# An antibody Fv against a GIY-YIG domain-containing protein

The surface covered by this antibody Fv was largely helical, with exposed leucine, methionine and tyrosine side chains set among glutamates and lysines, and with strands and loops at its border. It belonged to a GIY-YIG domain-containing protein from the Bacteroidota/Chlorobiota group. All structures, and all gains, losses and ties in binding, were computed rather than measured.

Target sequence: MKTKKDLKEEYKQMKFKMGIFQIRNTINGKVYIEGSINLNAIWNRHRMQLNFGVHPNLNLQNEWQEFGEENFRYEILAEIEHKENETADYNKEIKLLESMYIEELEPFEEKGYNKKIKK

Starting Fv: VH: QVQLQQSGPRLVRPSQTLSLTCAISGDSAKTGIPINSWIRQSPSRGLEWLGRTIPIFPGRNDYAVSVKSRITVNPDTSRNQFTLQLNSVTPEDTALYYCARTERIVRDRIIIIKYYWGQGTLVTVSS VL: QSALTQPASVSGSPGQSITISCTGTSSDVGRYDSVNWYQQHPDKAPKVLLYEVSERPSGVSSRFSGSKSGNTASLTISGLQAEDQADYHCSSKPSPRIWVFGGGTKLTVL

Predicted starting complex, target first:
């Protein structure tokens, strides 16, 4: 069980991290995959939206309400390290990494909550 | 860097199950997707891709059509290993078996692919 | 019958350039840029020379280059050297998650 101090340290670390995460339904194994330049902020936004019933992903919203928050896990899949050059635009790198994960996992329909992107 | 070390029996009798283990050591890339695969090589068929597992997504395995009914690739992330099980072997399964690991990495806005191979295990299937 | 067609053997003299072909279909080589080339010396595991048609991993000589036209990928070795004598394999994807290999090509350096 994590202590209050342990949770604060994890929050500090996530605040400076970017990469790819998933939200996993532990009951049916479905995943939602997304990349962010701020992994902590994006998770807080998703939790807020899901708890208030206003999340834009209707399938994830419906199952969040059906199965309950305790049956979902937030997991970091990959982290991108900051380079010495702070002017680098990591958005393109994050998008490329995100597409790589989505291509391999196909988190669509019965496998997950992501929507297919038309080509 | 990543190193792969194979282990398992070198002689298997027909109709039995061939089991091989691949142990992974060294520093893995943190920004990539690791893919663990088995490939075999024989004089008659050359190199033959058998199947793969994605360690962080167990149950998302893919197998070659030629062995799909008999093969299982099992991840063991707690031991940093993965295994090959090939059921109902025949002498035609005699081959040099390799494990391999691919890491797809995003670096400098391009995808870089790193490849690692085990040393190979010659498995003979005979009575 | 290999899924990808390579010549069984090729030969060349030191200093020459040679090309090894790998012919597939519009569903694999012609569709995906996931075409790899491997060098294999006797009693050794294959070593990746090129991936994604033409990308060289770190440490691979610029004498090795790759290209693709239609359903055929090509490995070109320039400035042929004795240590280039080996088996060469190609691979491609018939679908996003499945790999297949060519039959292999034995390169002899005369």
């Amino acid at each position: 069980m994590k202590t209050k101090k342990d949770l604060k340290e994890e929050y500090k670390q996530m605040k400076f991290k970017m990469g790819i995460f998933q939200i996993r339904n532990t009951i049916n194994g479905k995943v939602y995959i997304e990349g962010s330049i701020n992994l902590n902020a994006i998770w807080n936004r998703h939790r807020m939206q899901l708890n208030f019933g206003v999340h834009p992903n209707l399938n994830l919203q419906n199952e969040w309400q059906e199965f309950g928050e305790e049956n979902f896990r937030y997991e970091i899949l990959a982290e991108i390290e900051h380079k010495e050059n702070e002017t680098a635009d990591y958005n393109k790198e994050i998008k490329l990494l995100e597409s790589m994960y989505i291509e391999e996992l196909e988190p669509f329909e019965e496998k997950g909550y992501n929507k297919k992107i038309k080509k | 860097q990543v190193q792969l070390q194979q282990s398992g029996p070198r002689l298997v009798r027909p109709s039995q199950t061939l089991s091989l283990t691949c142990a992974i050591s060294g520093d893995s890339a943190k920004t990539g997707i690791p893919i663990n695969s088995w490939i075999r090589q024989s004089p008659s068929r050359g190199l033959e891709w058998l199947g793969r597992t994605i360690p962080i997504f167990p149950g998302r395995n893919d197998y070659a059509v030629s062995v799909k009914s008999r093969i299982t690739v099992n991840p063991d992330t707690s031991r940093n290993q993965f295994t090959l099980q090939l059921n109902s072997v025949t002498p035609e399964d005699t081959a040099l078996y390799y494990c391999a690991r691919t890491e797809r990495i995003v670096r400098d806005r391009i995808i870089i692919i790193k490849y690692y191979w085990g040393q190979g295990t010659l498995v003979t299937v005979s009575s | 019958q290999s899924a990808l067609t390579q010549p069984a053997s090729v030969s060349g003299s030191p200093g020459q350039s040679i090309t090894i072909s790998c012919t597939g279909t519009s569903s694999d080589v012609g569709r995906y840029d996931s075409v790899n080339w491997y060098q294999q010396h006797p009693d050794k595991a294959p070593k990746v020379l090129l991936y994604e048609v033409s990308e060289r991993p770190s440490g691979v000589s610029s004498r090795f280059s790759g290209s693709k036209s239609g359903n055929t990928a090509s490995l070109t070795i320039s400035g042929l050297q004795a240590e280039d004598q080996a088996d060469y394999h190609c691979s491609s994807k018939p679908s996003p998650r499945i790999w297949v290999f060519g039959g292999g090509t034995k390169l002899t350096v005369l």

Numbering runs sequentially along each chain and follows no antibody scheme. Binder residues are marked VH or VL, and unmarked residues belong to the target.

In the starting model, CDR-H1 lay against M100, Y101 and E104, CDR-H2 reached L77, Y101, E104 and L105, and CDR-H3 followed the helix from K92 to E104.

## 1. VH R52K

VH R52, in CDR-H2, formed a salt bridge with E104. The predicted interaction with the target was essentially unaffected by the change to lysine, and the starting design remained the running best.

Lysine kept the bridge, and VH I54 came to rest against E104. Either positively charged side chain could apparently serve this carboxylate.

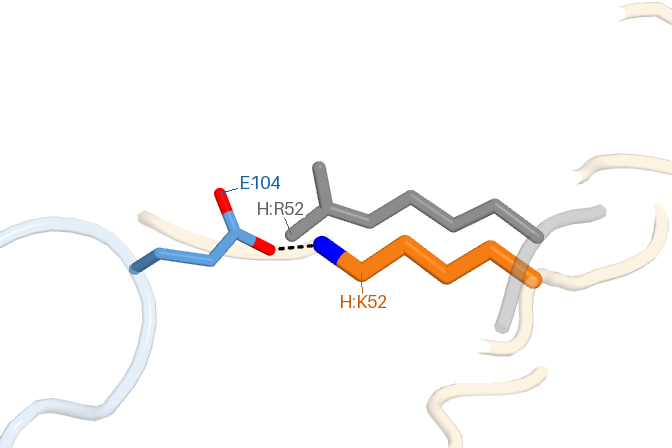
VH R52K beside target E104, with the old side chain gray, the new one orange and target residues blue. Only one of the repeated predictions is pictured each time, with dashes for its possible hydrogen bonds; the text follows the consensus of the predictions, so the two can differ.

## 2. VH I35E + VH R60Q

VH I35 in CDR-H1 only grazed E104, while VH R60 in CDR-H2 hydrogen-bonded to the backbone of L105. Against the target, this mutant registered no real difference from the running best in computed binding, and it was set aside.

The glutamate found no lasting partner, the glutamine lay against L105, and VH R104 lost contact with M100. The original hydrogen bond seemed to be dispensable.

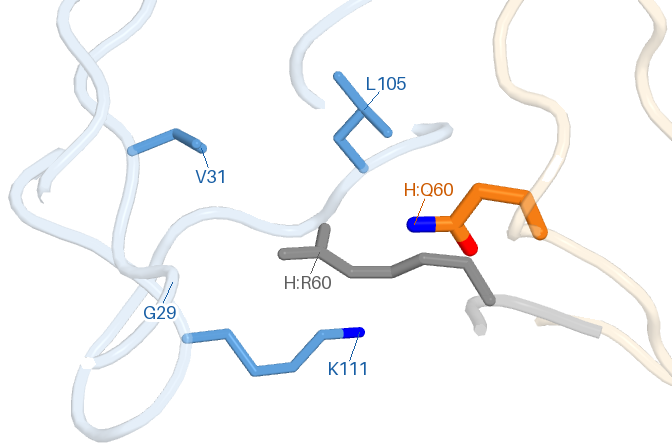
VH R60Q with target G29, V31, L105 and K111.

## 3. VH T31N

VH T31, in CDR-H1, made glancing contact with E79, I80 and L97. With asparagine there, the binder was expected to bind far more tightly, and this mutant became the running best.

Asparagine touched the same residues just as lightly. Elsewhere, VH K30 gained a backbone-to-backbone hydrogen bond with the strand residue E79, and VH R60 bonded to the backbone of K111. Asparagine accepts backbone conformations that β-branched threonine disfavors, so it may have let the loop settle against the strand.

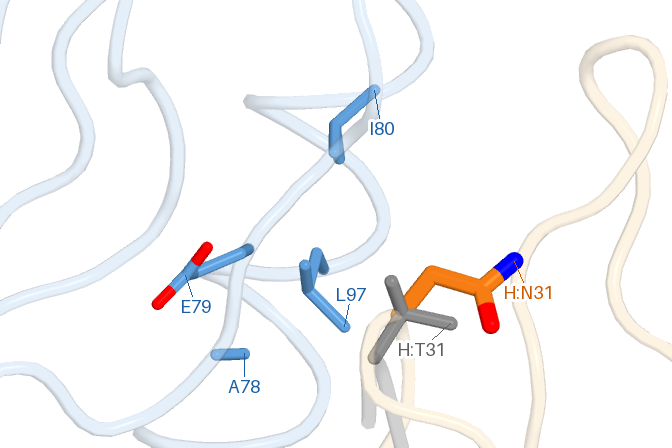
VH T31N with target A78, E79, I80 and L97.

## 4. VH R52T

Threonine, short and neutral, replaced the CDR-H2 arginine that paired with E104. Carrying this change, the binder was predicted to bind worse than the running best, so arginine stayed.

Threonine made no persistent contact with the target. VH I54 again met E104, while VH R60 lost its bond to K111 and sat near that lysine's positive charge. Since lysine had been tolerated at VH 52, the likely requirement was a positive group on a side chain long enough to reach E104.

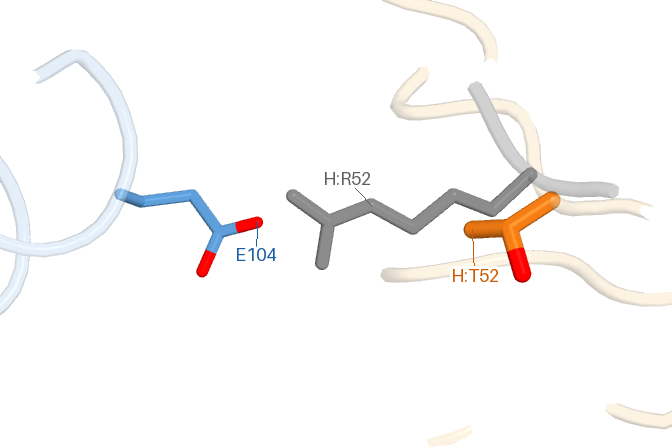
VH R52T beside target E104.

## 5. VH R104I + VH R109G

Both arginines lay in CDR-H3. VH R104 rested on M100 and formed salt bridges with E103 and E104, while VH R109 lay against K92 and E93 and bonded to E93 through its own backbone. This mutant was predicted to show far weaker binding than the running best and was dropped.

The Fv took up a different pose, with the isoleucine on F52 and the glycine brushing A41 and N44. Removing two positive charges from a loop facing glutamates may have loosened the original arrangement, but this mutant could not assign the loss to either change.

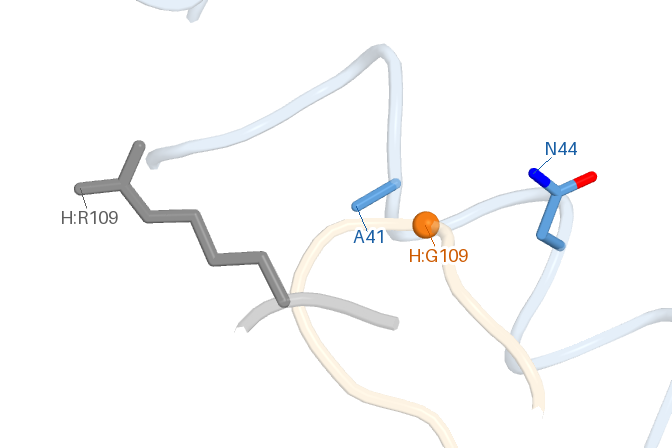
VH R109G with target A41 and N44, the old binder superimposed on the new pose.

## 6. VH I33L + VH R109G

VH I33 in CDR-H1 sat against M100, Y101 and E104, and the side chain of VH R109 lay along K92 and E93. The prediction for the pair was a better binder, and both changes entered the running best.

Leucine kept the partners of isoleucine. Glycine gave up the side-chain contacts but preserved the backbone hydrogen bond to E93. Removing a positive charge beside K92 may have helped, although the contacts offered no clear explanation. Glycine at VH 109 evidently did not force a new pose.

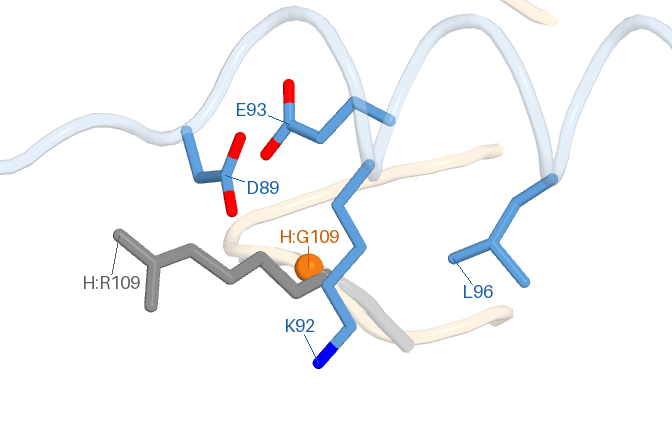
VH R109G with target D89, K92, E93 and L96.

## 7. VH F57I + VH V106Y

VH F57 in CDR-H2 contacted Q22, L77 and L105, and VH V106 in CDR-H3 nestled among E93, L96 and L97. The modelled interaction between the target and this mutant suffered, and neither change was kept.

Isoleucine touched V31 and L105, while tyrosine retained the valine's partners and added a hydrogen bond to E93. CDR-H1 also shifted: VH K30 and VH N31 lost their backbone-to-backbone bonds with E79, and VH L33 left M100, although VH N31 made other contacts with A78 and E79. That disturbance may have outweighed the added bond, but its source was not isolated.

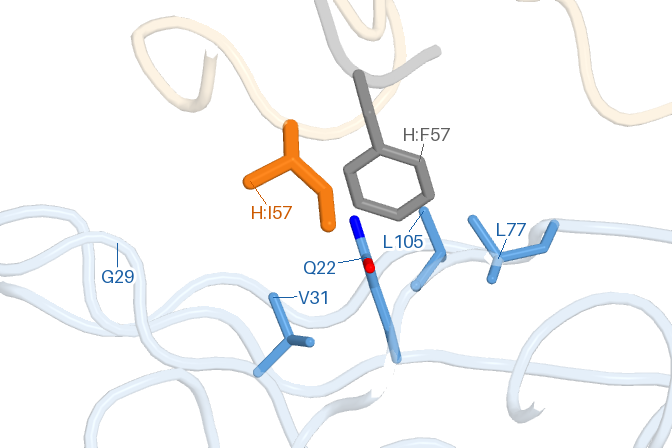
VH F57I with target Q22, G29, V31, L77 and L105.

## 8. VH D108R + VH I110Y

In CDR-H3, VH D108 formed a salt bridge with K83 and a backbone hydrogen bond to E93, whose negative charge lay close to its own. VH I110 just reached L96. The mutant came out about level with the running best in predicted binding and was not retained.

Arginine kept the backbone bond, and tyrosine remained at the fringe of L96. Losing the attraction to K83 may have been offset by relief of the repulsion from E93.

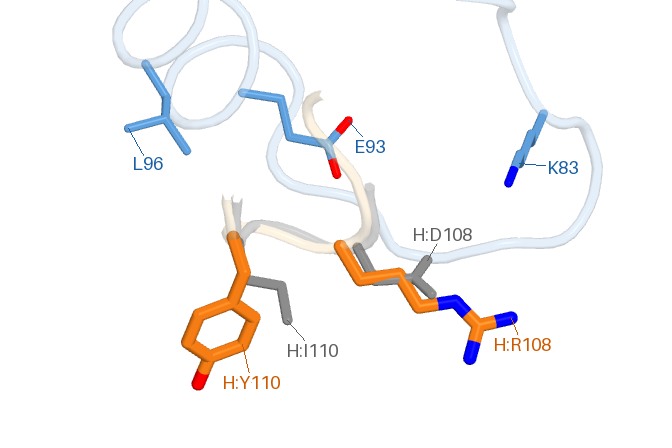
VH D108R + VH I110Y with target K83, E93 and L96.

## 9. VH F57P + VL R97H

VH F57 lay against Q22, L77 and L105, while VL R97 in CDR-L3 paired with E106 but stood near the like-charged K111. With these changes, the binder was expected to bind more tightly, and both were carried forward.

Proline contacted R24 and hydrogen-bonded through its backbone to Q22. Histidine rested against E104 and E106 and hydrogen-bonded to the latter. Nearby, VH I54 met L105, VH P58 met G29, and VH R60 exchanged its bond to K111 for a salt bridge with E106. A reseated CDR-H2, less positive charge near K111, or both could have accounted for the gain.

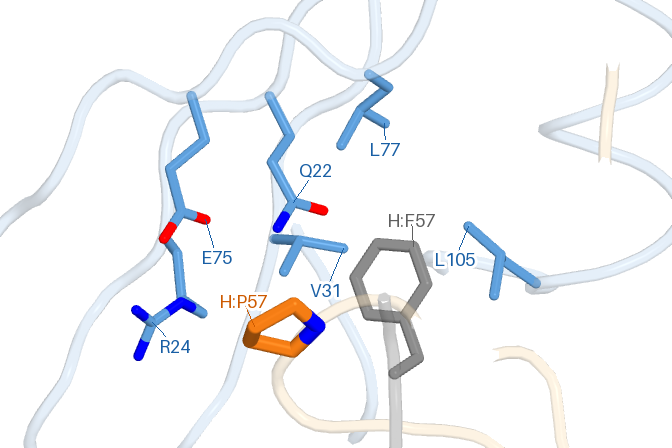
VH F57P with target Q22, R24, V31, E75, L77 and L105.

## 10. VH I56E + VH R107A

VH I56 in CDR-H2 leaned on L77 and Y101, whereas VH R107 in CDR-H3 only skimmed E93. Carrying both changes, the binder was computed to bind much like the running best, which stayed in place.

Glutamate kept L77 but lost Y101, alanine lightly touched K83 and E93, and VH P58 gained contacts with R24 and V31. This extra packing may have compensated for what the isoleucine had supplied.

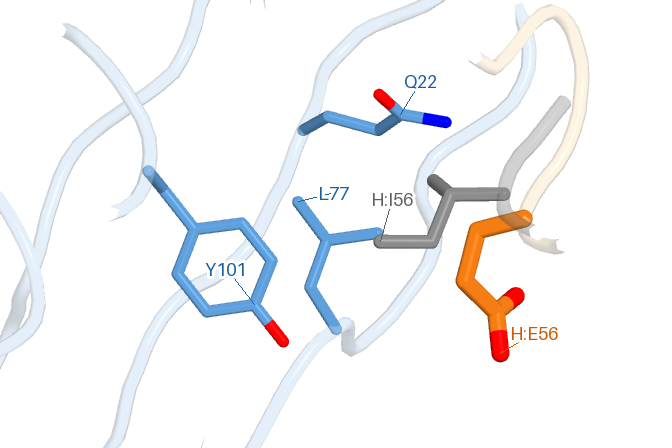
VH I56E with target Q22, L77 and Y101.

## 11. VH R104S

VH R104 lay on M100 and at this stage formed a salt bridge with E104. The serine mutant was predicted to show binding on par with the running best and was not adopted.

Serine kept contact with M100 without the bridge. The charge at VH 104 therefore seemed unnecessary in this setting, perhaps because VH R52 already served E104. Since VH G109 was present here too, loss of the two arginines was probably not the whole explanation for mutant 5.

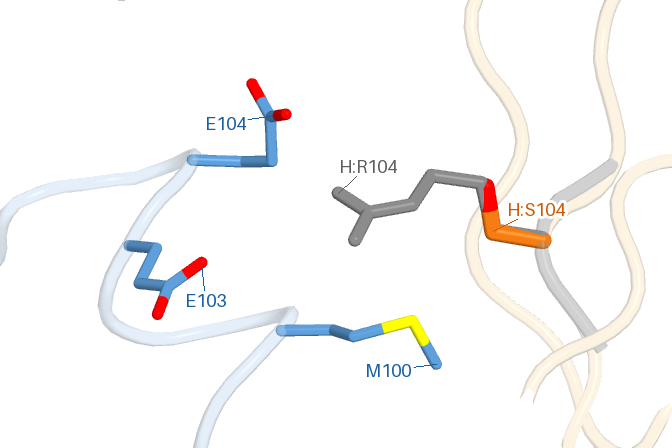
VH R104S with target M100, E103 and E104.

## 12. VH R60T + VH T102I

VH R60 touched L105 and paired with E106, close to the positive K111. VH T102 in CDR-H3 had no stable contact with the target. The computed result was no appreciable difference in binding, and the running best stood.

Threonine at VH 60 still touched L105, and the new isoleucine did not engage the target. As with VH D108, an attraction and a repulsion disappeared together and may have cancelled.

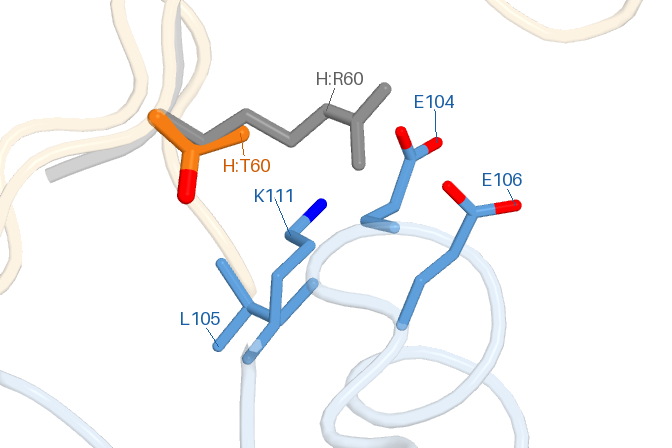
VH R60T with target E104, L105, E106 and K111.

## 13. VH G109I

VH G109 held E93 through a backbone hydrogen bond. The predicted interaction with the target was little affected by isoleucine, and glycine was retained.

Isoleucine lay against K92 without that bond, and VH I111 gained contact with L96. VH D108 lost both its bridge to K83 and its proximity to the like-charged E86. New packing plausibly balanced the lost polar contacts, which suggested that the position did not require glycine's flexibility.

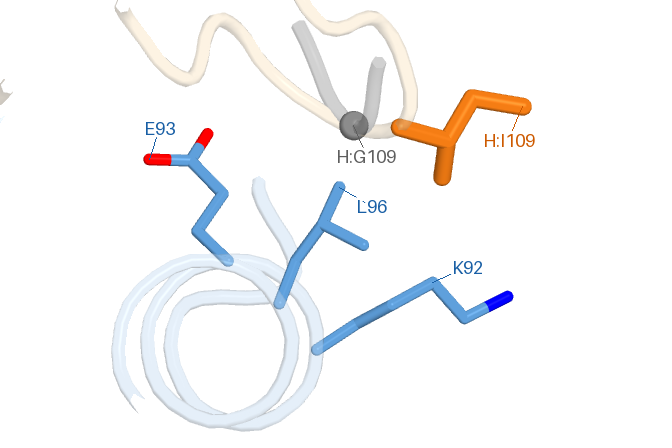
VH G109I with target K92, E93 and L96.

## 14. VH L33I

This change restored the starting residue where VH L33 contacted M100, Y101 and E104. In modelled binding, the mutant roughly tied with the running best, so leucine remained.

Isoleucine had the same partners, and elsewhere VH D108 no longer sat near E86. The equivalence of the two isomers pointed to VH R109G as the likelier source of the gain in mutant 6, although the surrounding sequence had since changed.

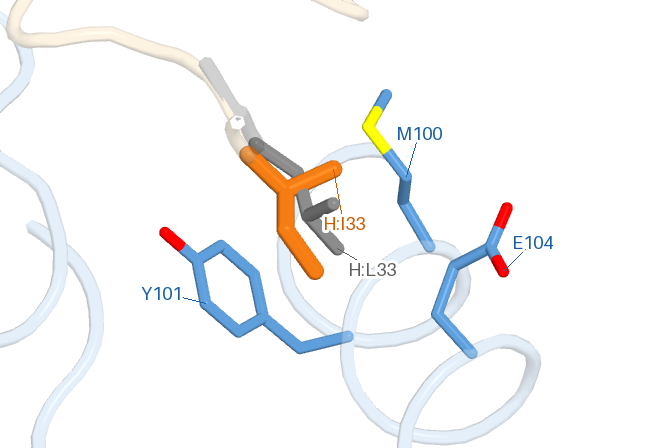
VH L33I with target M100, Y101 and E104.

## The final design and the target's preferences

The best design overall was mutant 9, which carried VH T31N + VH I33L + VH F57P + VH R109G + VL R97H. It was predicted to bind far better than the start, and its interface was modelled with confidence.

Final Fv: VH: QVQLQQSGPRLVRPSQTLSLTCAISGDSAKNGLPINSWIRQSPSRGLEWLGRTIPIPPGRNDYAVSVKSRITVNPDTSRNQFTLQLNSVTPEDTALYYCARTERIVRDGIIIIKYYWGQGTLVTVSS VL: QSALTQPASVSGSPGQSITISCTGTSSDVGRYDSVNWYQQHPDKAPKVLLYEVSERPSGVSSRFSGSKSGNTASLTISGLQAEDQADYHCSSKPSPHIWVFGGGTKLTVL

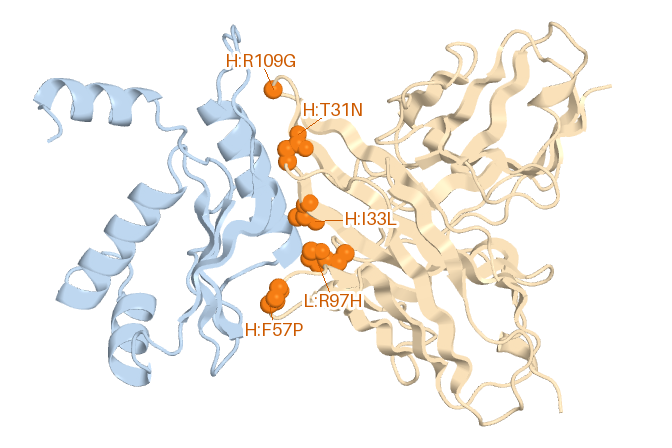
The whole final complex, with the target pale blue, the binder pale orange and side chains that differ from the start as orange spheres.

The predictions favored a long, positive side chain at VH 52 facing E104, and asparagine at VH 31, where CDR-H1 could pair its backbone with E79. Aliphatic residues covered the helix: leucine or isoleucine at VH 33 against M100 and Y101, and valine at VH 106 against L96 and L97. At VH 109, beside K92, glycine or isoleucine appeared preferable to arginine. Proline at VH 57 and histidine at VL 97 were favored as a pair, while the salt bridges from VH 60, VH 104 and VH 108 seemed expendable.

The predictions disfavored short, neutral threonine at VH 52, along with the combinations VH F57I + VH V106Y and, most strongly, VH R104I + VH R109G.